# Designing a minibinder for a Marinobacter antitoxin

The target is an MbcA/ParS/Xre antitoxin family protein from Marinobacter.

Target sequence: MARQNQTAIQSVPTADDSQIHTAIPVVLNILDKWQCTEEEKRALLGQLPRSSFYRLQKTPQSVRVTVDLADRLAYLLNIHAGLRLILSDPESVYGWVRRPNDHVWFRGRSAMEIMASGRMEDLIDVFRHIDAARGGWW

Starting binder: PLFDVDDLSPDDRRYFERMYEVALEIVREFAFPDNPDPTDEEIEYATDEVMILLIPQYRRYLAMVRGEN

Structure prediction before any mutation:
């Protein structure tokens, strides 16, 4: 098979297992600040079985990182980062996900109620709403 | 550098720099729970790792704002 790469031009790096393993404890700590229950944490991570969730907490380096898990960790991290970009008060940054939201898309639900479905689409949509709120002020 | 900011518009560069500041805050707060005094090099490495995870969503944001489909 032909070798690929040469002086590959790298416009933006892509994540690999190193970045994801670094992110696991960070994201789990974020979820603790959101006061997630174990059930909520497992749902956010794609309905992880309890044994897989235990390994993620105790020995994250031993976890095989699927594309779905990596994407969810990245979106959860990006949701939190987006909240830090648009909110200045720590209590608001950590509380936002549980507050009922009257926006037409939320219809009075909190972001956590929506994301607890376990669907990737819901994580993406919550992030998109946060990111759109930021983009409207440039 | 993980991302060449010199190719960005002034507004995009400002956003990237704010993202880096946010990544640094996240790392300082959450990345070293068992080490209360990480070195500057440890902090910088972890911040770069977090930034790699933030950049793809930044690119998606730019596409949405510019109406690219």
């Amino acid at each position: 098979m032909a070798r690929q790469n040469q002086t590959a031009i790298q416009s933006v790096p892509t994540a690999d297992d190193s970045q994801i393993h670094t992110a696991i404890p960070v994201v789990l700590n974020i979820l603790d600040k959101w006061q997630c229950t174990e059930e909520e944490k497992r749902a956010l991570l794609g309905q992880l079985p309890r044994s897989s969730f235990y390994r993620l907490q105790k020995t994250p380096q031993s976890v095989r990182v699927t594309v779905d898990l990596a994407d969810r960790l990245a979106y959860l991290l990006n949701i939190h980062a987006g909240l830090r970009l648009i909110l200045s008060d720590p209590e608001s940054v950590y509380g936002w996900v549980r507050r009922p939201n009257d926006h037409v898309w939320f219809r009075g639900r909190s972001a956590m109620e929506i994301m607890a479905s376990g669907r990737m689409e819901d994580l993406i949509d919550v992030f998109r709403h946060i990111d759109a709120a930021r983009g409207g002020w440039w | 550098p993980l991302f060449d900011v010199d190719d960005l518009s002034p507004d995009d560069r400002r956003y990237f720099e704010r993202m880096y500041e946010v990544a640094l805050e996240i790392v300082r707060e959450f990345a070293f729970p068992d080490n209360p005094d990480p070195t500057d090099e440890e902090i910088e490495y972890a911040t770069d790792e977090v930034m790699i995870l933030l950049i793809p969503q930044y690119r998606r944001y730019l596409a949405m704002v510019r109406g690219e489909n």

All structures and binding outcomes here are computed predictions, not measurements.

## The binder's helical face

Round 1. What happens with A23→I, A46→K and L62→W, at binder positions that have no steady contact with the target?

Prediction: The modelled interface improves, and this design becomes the reference for the next round. The binder shifts, K46 rests against target T22, I23 grazes target A81, and W62 brushes target D131 and R134. Longer side chains may extend the contact surface, but no single mutation can be credited.

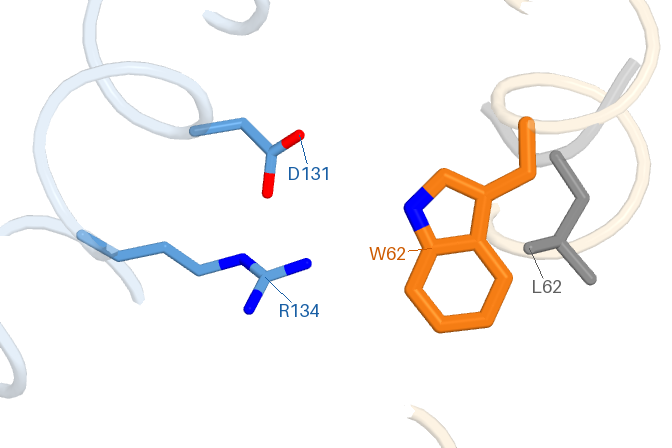
L62→W near target D131 and R134, with the old binder overlaid on the new pose (old side chain gray, new orange, target blue). Throughout, dashed lines are the polar contacts of just the one model drawn; the discussion ignores those that don't recur across predictions.

Round 2. Binder R18 lies against target L85, and L54 against target A74 and L77. What do R18→I and L54→Y do?

Prediction: Binding is expected to be much weaker. I18 still meets L85, but the pose shifts and Y54 lies against target N78 instead. Tyrosine may be too bulky for leucine's nonpolar site, though R18→I could contribute.

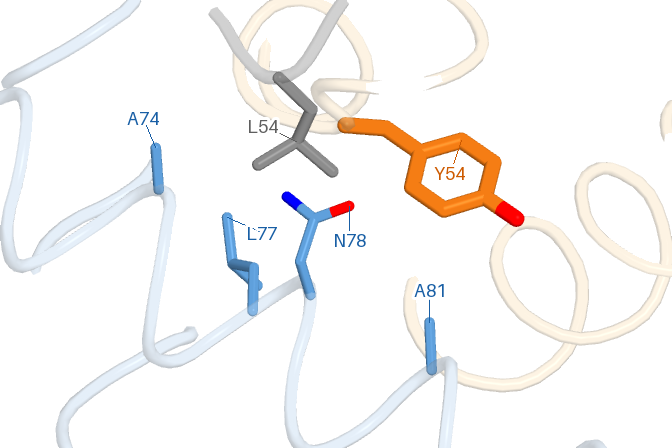
L54→Y among target A74, L77, N78 and A81.

Round 3. Binder D48 has no steady partner, while Y58 touches target N78 and F127 and hydrogen-bonds to D131. How do D48→S and Y58→F fare?

Prediction: The modelled interface is about as good as before. S48 stays unengaged and F58 keeps only F127, suggesting that the tyrosine's hydroxyl is dispensable.

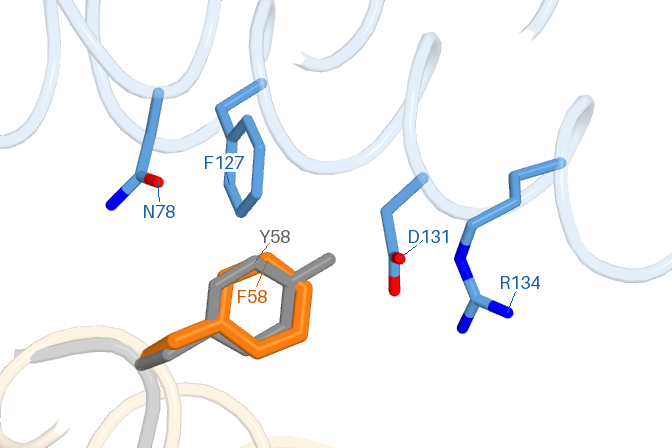
Y58→F with target N78, F127, D131 and R134.

Round 4. What follows from V5→L, at an unengaged position, and E29→D, where glutamate forms a salt bridge with target R84 and a hydrogen bond with Y94?

Prediction: Computed binding hardly changes. L5 finds no partner, and the shorter D29 loses Y94 but keeps the salt bridge, which may be enough.

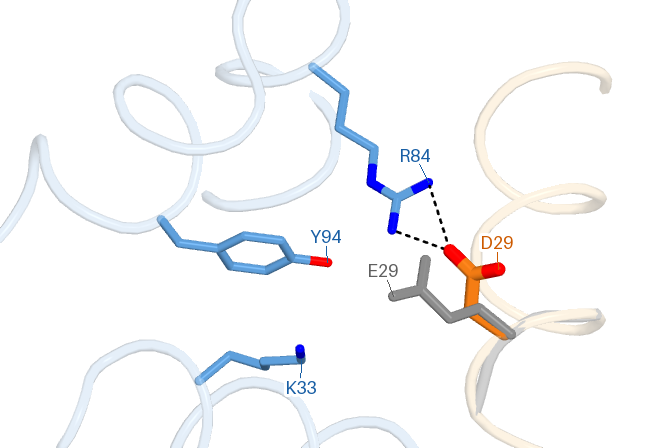
E29→D with target K33, R84 and Y94.

Round 5. Binder V22 contacts target A81, R84 and L85, and I52 contacts target A15 and Q19. Binder Y61 touches target I124, F127 and R128 and hydrogen-bonds to D131. What about V22→L, I52→V and Y61→E?

Prediction: The result is level with the reference. L22 keeps only L85, while V52 retains its partners. E61 hydrogen-bonds to target Y75 and forms a salt bridge with R128, perhaps offsetting lost packing.

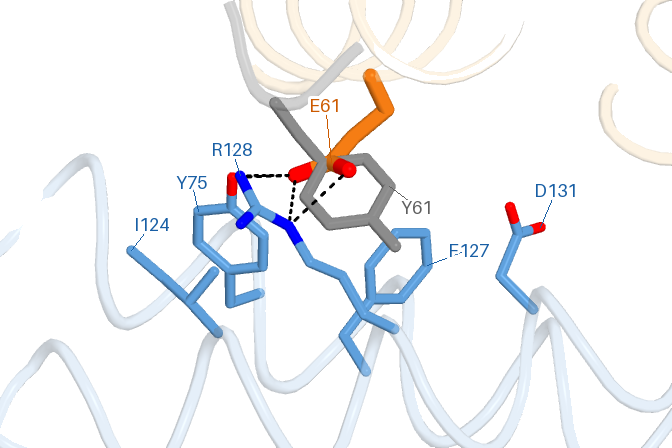
Y61→E with target Y75, I124, F127, R128 and D131.

Round 6. With V22 on target A81, R84 and L85, and L54 on target A74 and L77, what is the effect of V22→W and L54→W?

Prediction: The modelled interface deteriorates sharply. The binder cannot be placed reliably, so its new contacts are unknown. Tryptophan probably overfills one or both sites, consistent with round 2 at position 54.

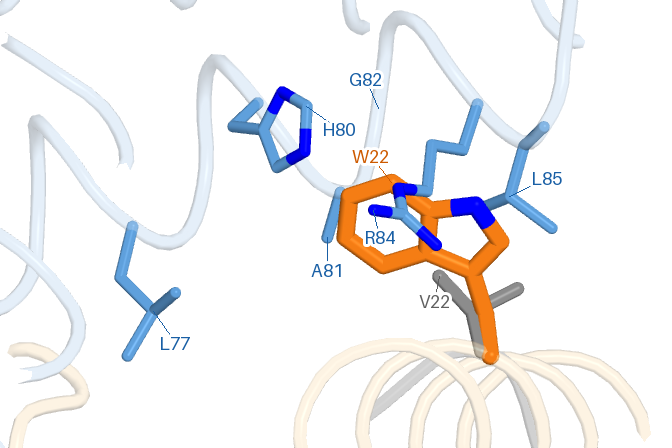
V22→W overlaid on the earlier pose, near target H80, A81, R84 and L85.

## The binder's N-terminal loop and helices

Round 7. Binder L2 touches target P13, and Y58 meets target N78, F127 and D131. How does the design respond to L2→Y and Y58→N?

Prediction: It is predicted to bind about as tightly, in a shifted pose. Y2 just reaches target N5, and N58 grazes target N78. Neither original side chain appears essential.

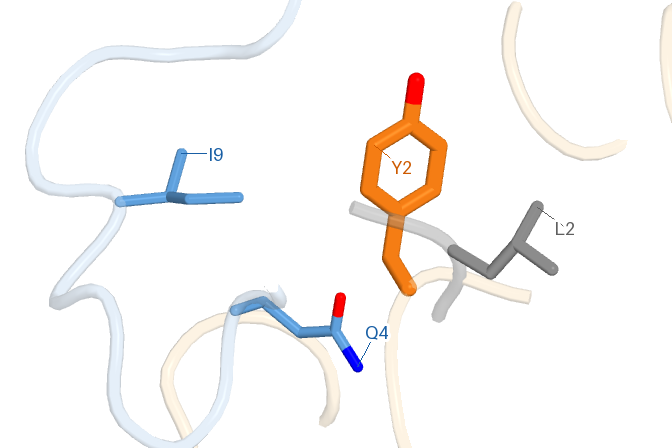
L2→Y near target Q4 and I9, with the old binder overlaid on the new pose.

Round 8. What comes of V22→M, on target A81, R84 and L85, together with Y45→F, at a position without steady contact?

Prediction: The modelled interface holds steady. M22 keeps valine's partners and F45 gains none. Like leucine, methionine may adapt to this site more easily than a rigid ring would.

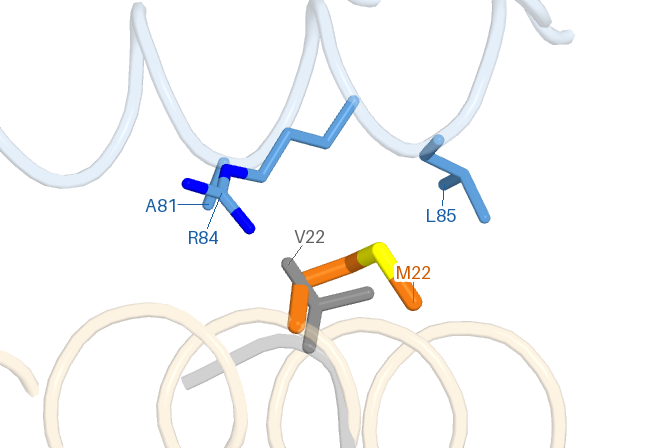
V22→M with target A81, R84 and L85.

Round 9. Binder Y20 is unengaged, whereas I26 sits among target L77, H80, A81 and R84. What do Y20→L and I26→E bring?

Prediction: The variant is predicted to bind more weakly. L20 stays unengaged. E26 hydrogen-bonds to H80 and pairs with R84 but leaves L77 and A81. Binder E29 switches from target R84 to K33, and binder F30 loses its backbone hydrogen bond to target N29. The added charge probably costs nonpolar packing and competes with E29.

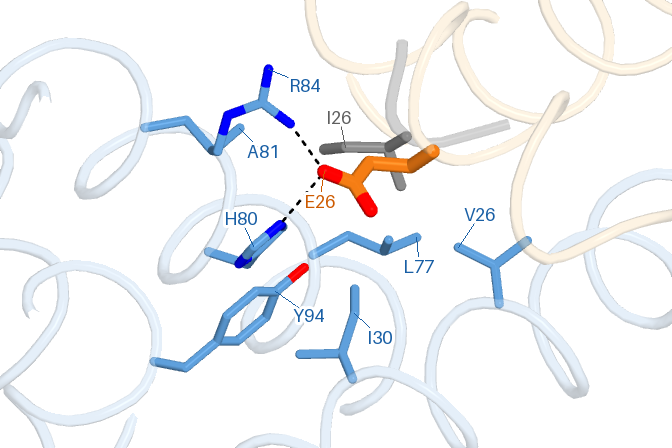
I26→E among target L77, H80, A81 and R84.

Round 10. Binder L2 touches target P13, E29 engages target R84 and Y94, and A31 grazes target V26. What happens with L2→S, E29→W and A31→V?

Prediction: Modelled binding is far weaker. S2 and W29 have no steady partners, and V31 brushes target T22 and V26. Binder F30 loses target I30 and its bond to N29, and binder I26 loses target A81. Removing the salt bridge may unsettle this region, although the mutations are not separated.

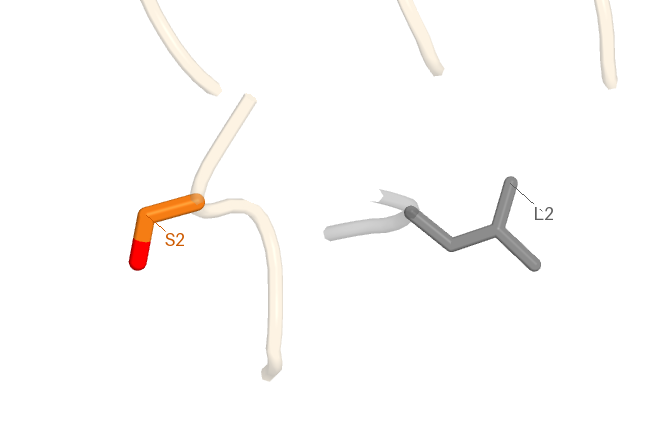
L2→S, with the old binder overlaid on the new pose and no target residue close enough to draw.

## Around the target's terminal loops

Round 11. Binder S9 has no steady contact, and Y58 meets target N78, F127 and D131. How do S9→P and Y58→R fare?

Prediction: This design is predicted to bind more tightly and becomes the reference. P9 rests on target S11 and R58 on target W138. Binder Y15 also reaches W138 and hydrogen-bonds to target N78, giving up L85 and R134. Engaging both ends of the target chain may explain the gain, with neither mutation tested alone.

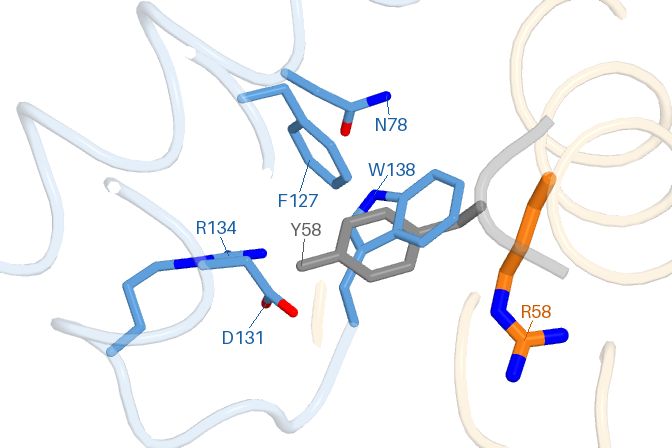
Y58→R with target N78, F127, D131, R134 and W138.

Round 12. Binder M19 lies against target W137, and P56 against target V12. What follows from M19→N and P56→D?

Prediction: The modelled interface improves, and both mutations join the reference. N19 hydrogen-bonds to target R134, while D56 touches target T14 and A15 and hydrogen-bonds to the A15 backbone. These polar links may help, as may removing proline from a helix.

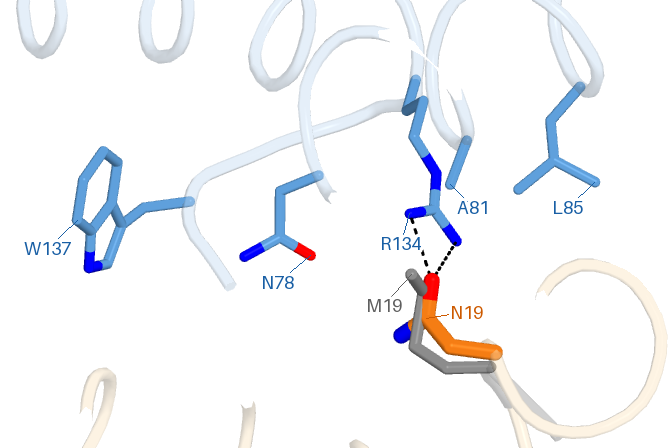
M19→N with target N78, A81, L85, R134 and W137.

## The C-terminal parts of the binder's helices

Round 13. Binder A31 grazes target V26, while Q57 touches target D71, A74 and W138 and hydrogen-bonds to Y75. What about A31→G and Q57→N?

Prediction: There is little change in predicted binding. G31 still brushes V26. N57 stays against A74 and Y75 and hydrogen-bonds to D71, apparently an even trade.

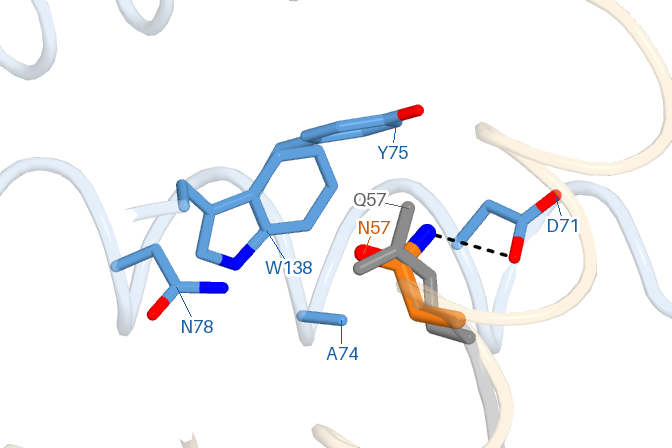
Q57→N with target D71, A74, Y75, N78 and W138.

Round 14. Binder F30 nestles among target V26, N29, I30, K33 and Y94, and R58 touches target W138 and bonds to its backbone. What do F30→Y and R58→Q do?

Prediction: The design roughly matches the reference. Y30 keeps most ring contacts and hydrogen-bonds to target Y94, as binder E29 loses that bond. Q58 only skims target N78 and F127, so arginine's hold on W138 may be dispensable or compensated for.

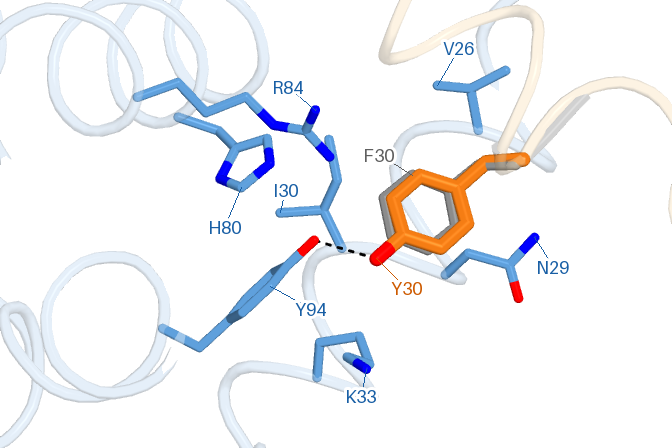
F30→Y among target V26, N29, I30, K33 and Y94.

Round 15. Binder A31 brushes target V26, R58 holds target W138, and R60 touches target V67 and forms a salt bridge with D71. What comes of A31→E, R58→W and R60→M?

Prediction: The modelled interface deteriorates. E31 has no steady partner, W58 grazes target F127, and M60 just reaches D71. Binder F30 again loses target I30 and its backbone bond to N29. That disturbance, the missing salt bridge or the loss of W138 could be responsible.

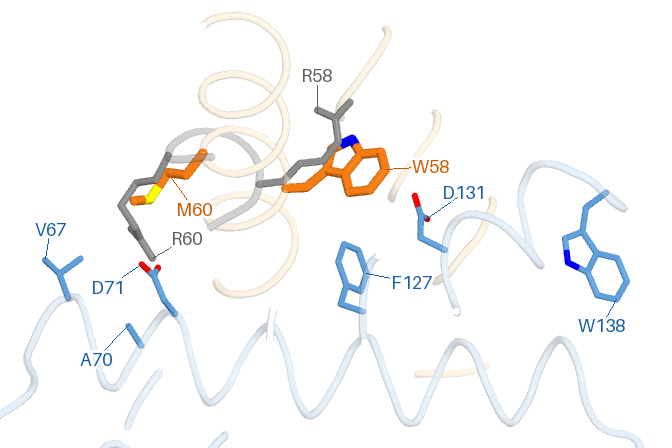
R60→M and R58→W with target V67, D71, F127 and W138.

Round 16. Binder F3 skims target I9 and P13, while R59 touches target V12 and P13 and bonds to the P13 backbone. How do F3→M and R59→K fare?

Prediction: Expected binding stays much the same. M3 grazes P13, K59 keeps only V12, and binder D56 loses its bond to target A15. These backbone hydrogen bonds seem to add little.

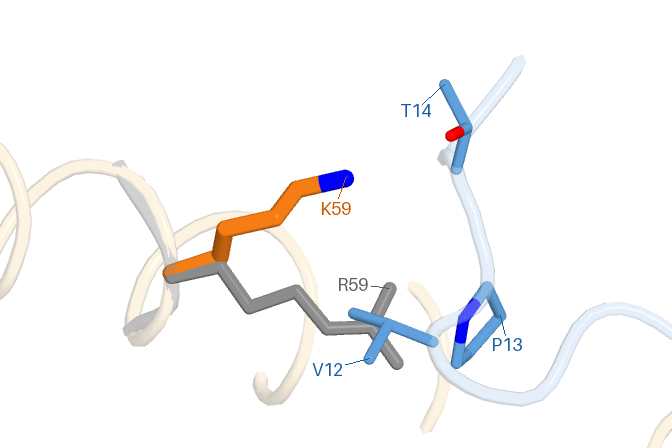
R59→K with target V12, P13 and T14.

Round 17. With Q57 against target D71, A74, Y75 and W138, and R59 against target V12 and P13, what is the effect of Q57→D and R59→E?

Prediction: The modelled interface is essentially unchanged in quality. D57 keeps A74 and Y75 but sits near the like-charged D71, and E59 only brushes V12. The contacts do not explain why this is tolerated.

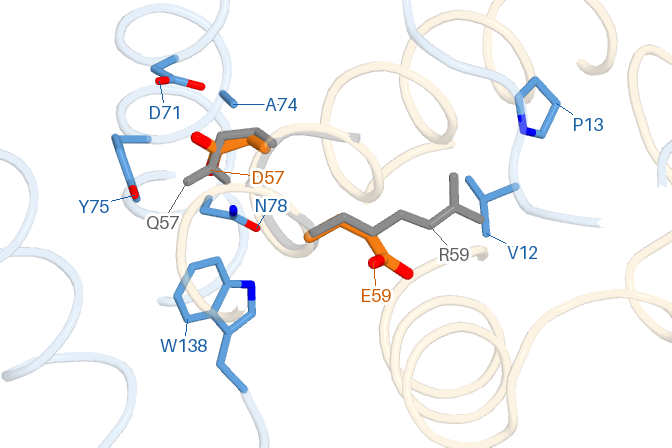
Q57→D and R59→E with target V12, P13, D71, A74 and Y75.

## The whole interface

The best design comes from round 12 and carries S9→P, M19→N, A23→I, A46→K, P56→D, Y58→R and L62→W. Its interface is confidently modelled, and it is predicted to bind much more tightly than the start.

Final binder: PLFDVDDLPPDDRRYFERNYEVILEIVREFAFPDNPDPTDEEIEYKTDEVMILLIDQRRRYWAMVRGEN

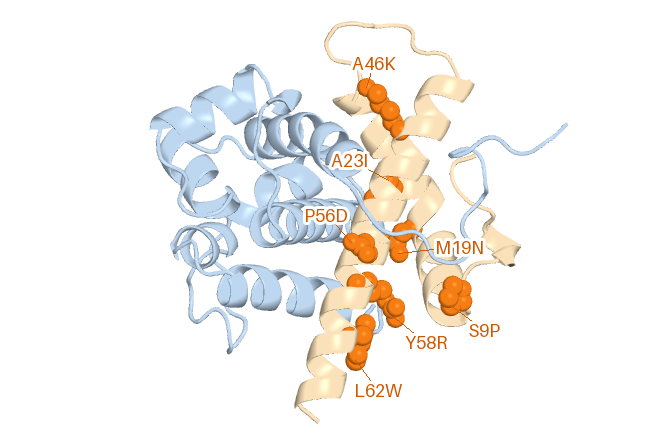
The final complex, target pale blue and binder pale orange, with side chains that differ from the start as orange spheres.

The predictions favor aliphatic side chains at binder positions 22, 26 and 54, against the target helix spanning A74 to L85. Beside them, they favor an acid at 29 for target R84, and phenylalanine or tyrosine at 30 with its backbone bonded to target N29.

Around this core, predicted gains come with grouped mutations that include binder K46 on target T22, N19 on target R134, R58 on target W138, and P9 and D56 along the target's N-terminal loop. Binder R60 may be worth keeping opposite target D71, while positions 57 to 59 accept several substitutions.

The predictions argue against large aromatics at 54, tryptophan at 22 or 29, and an acid at 26, though each appears only alongside other mutations. They also disfavor loosening binder F30: every variant seen to lose its backbone bond to target N29 is predicted to bind more weakly.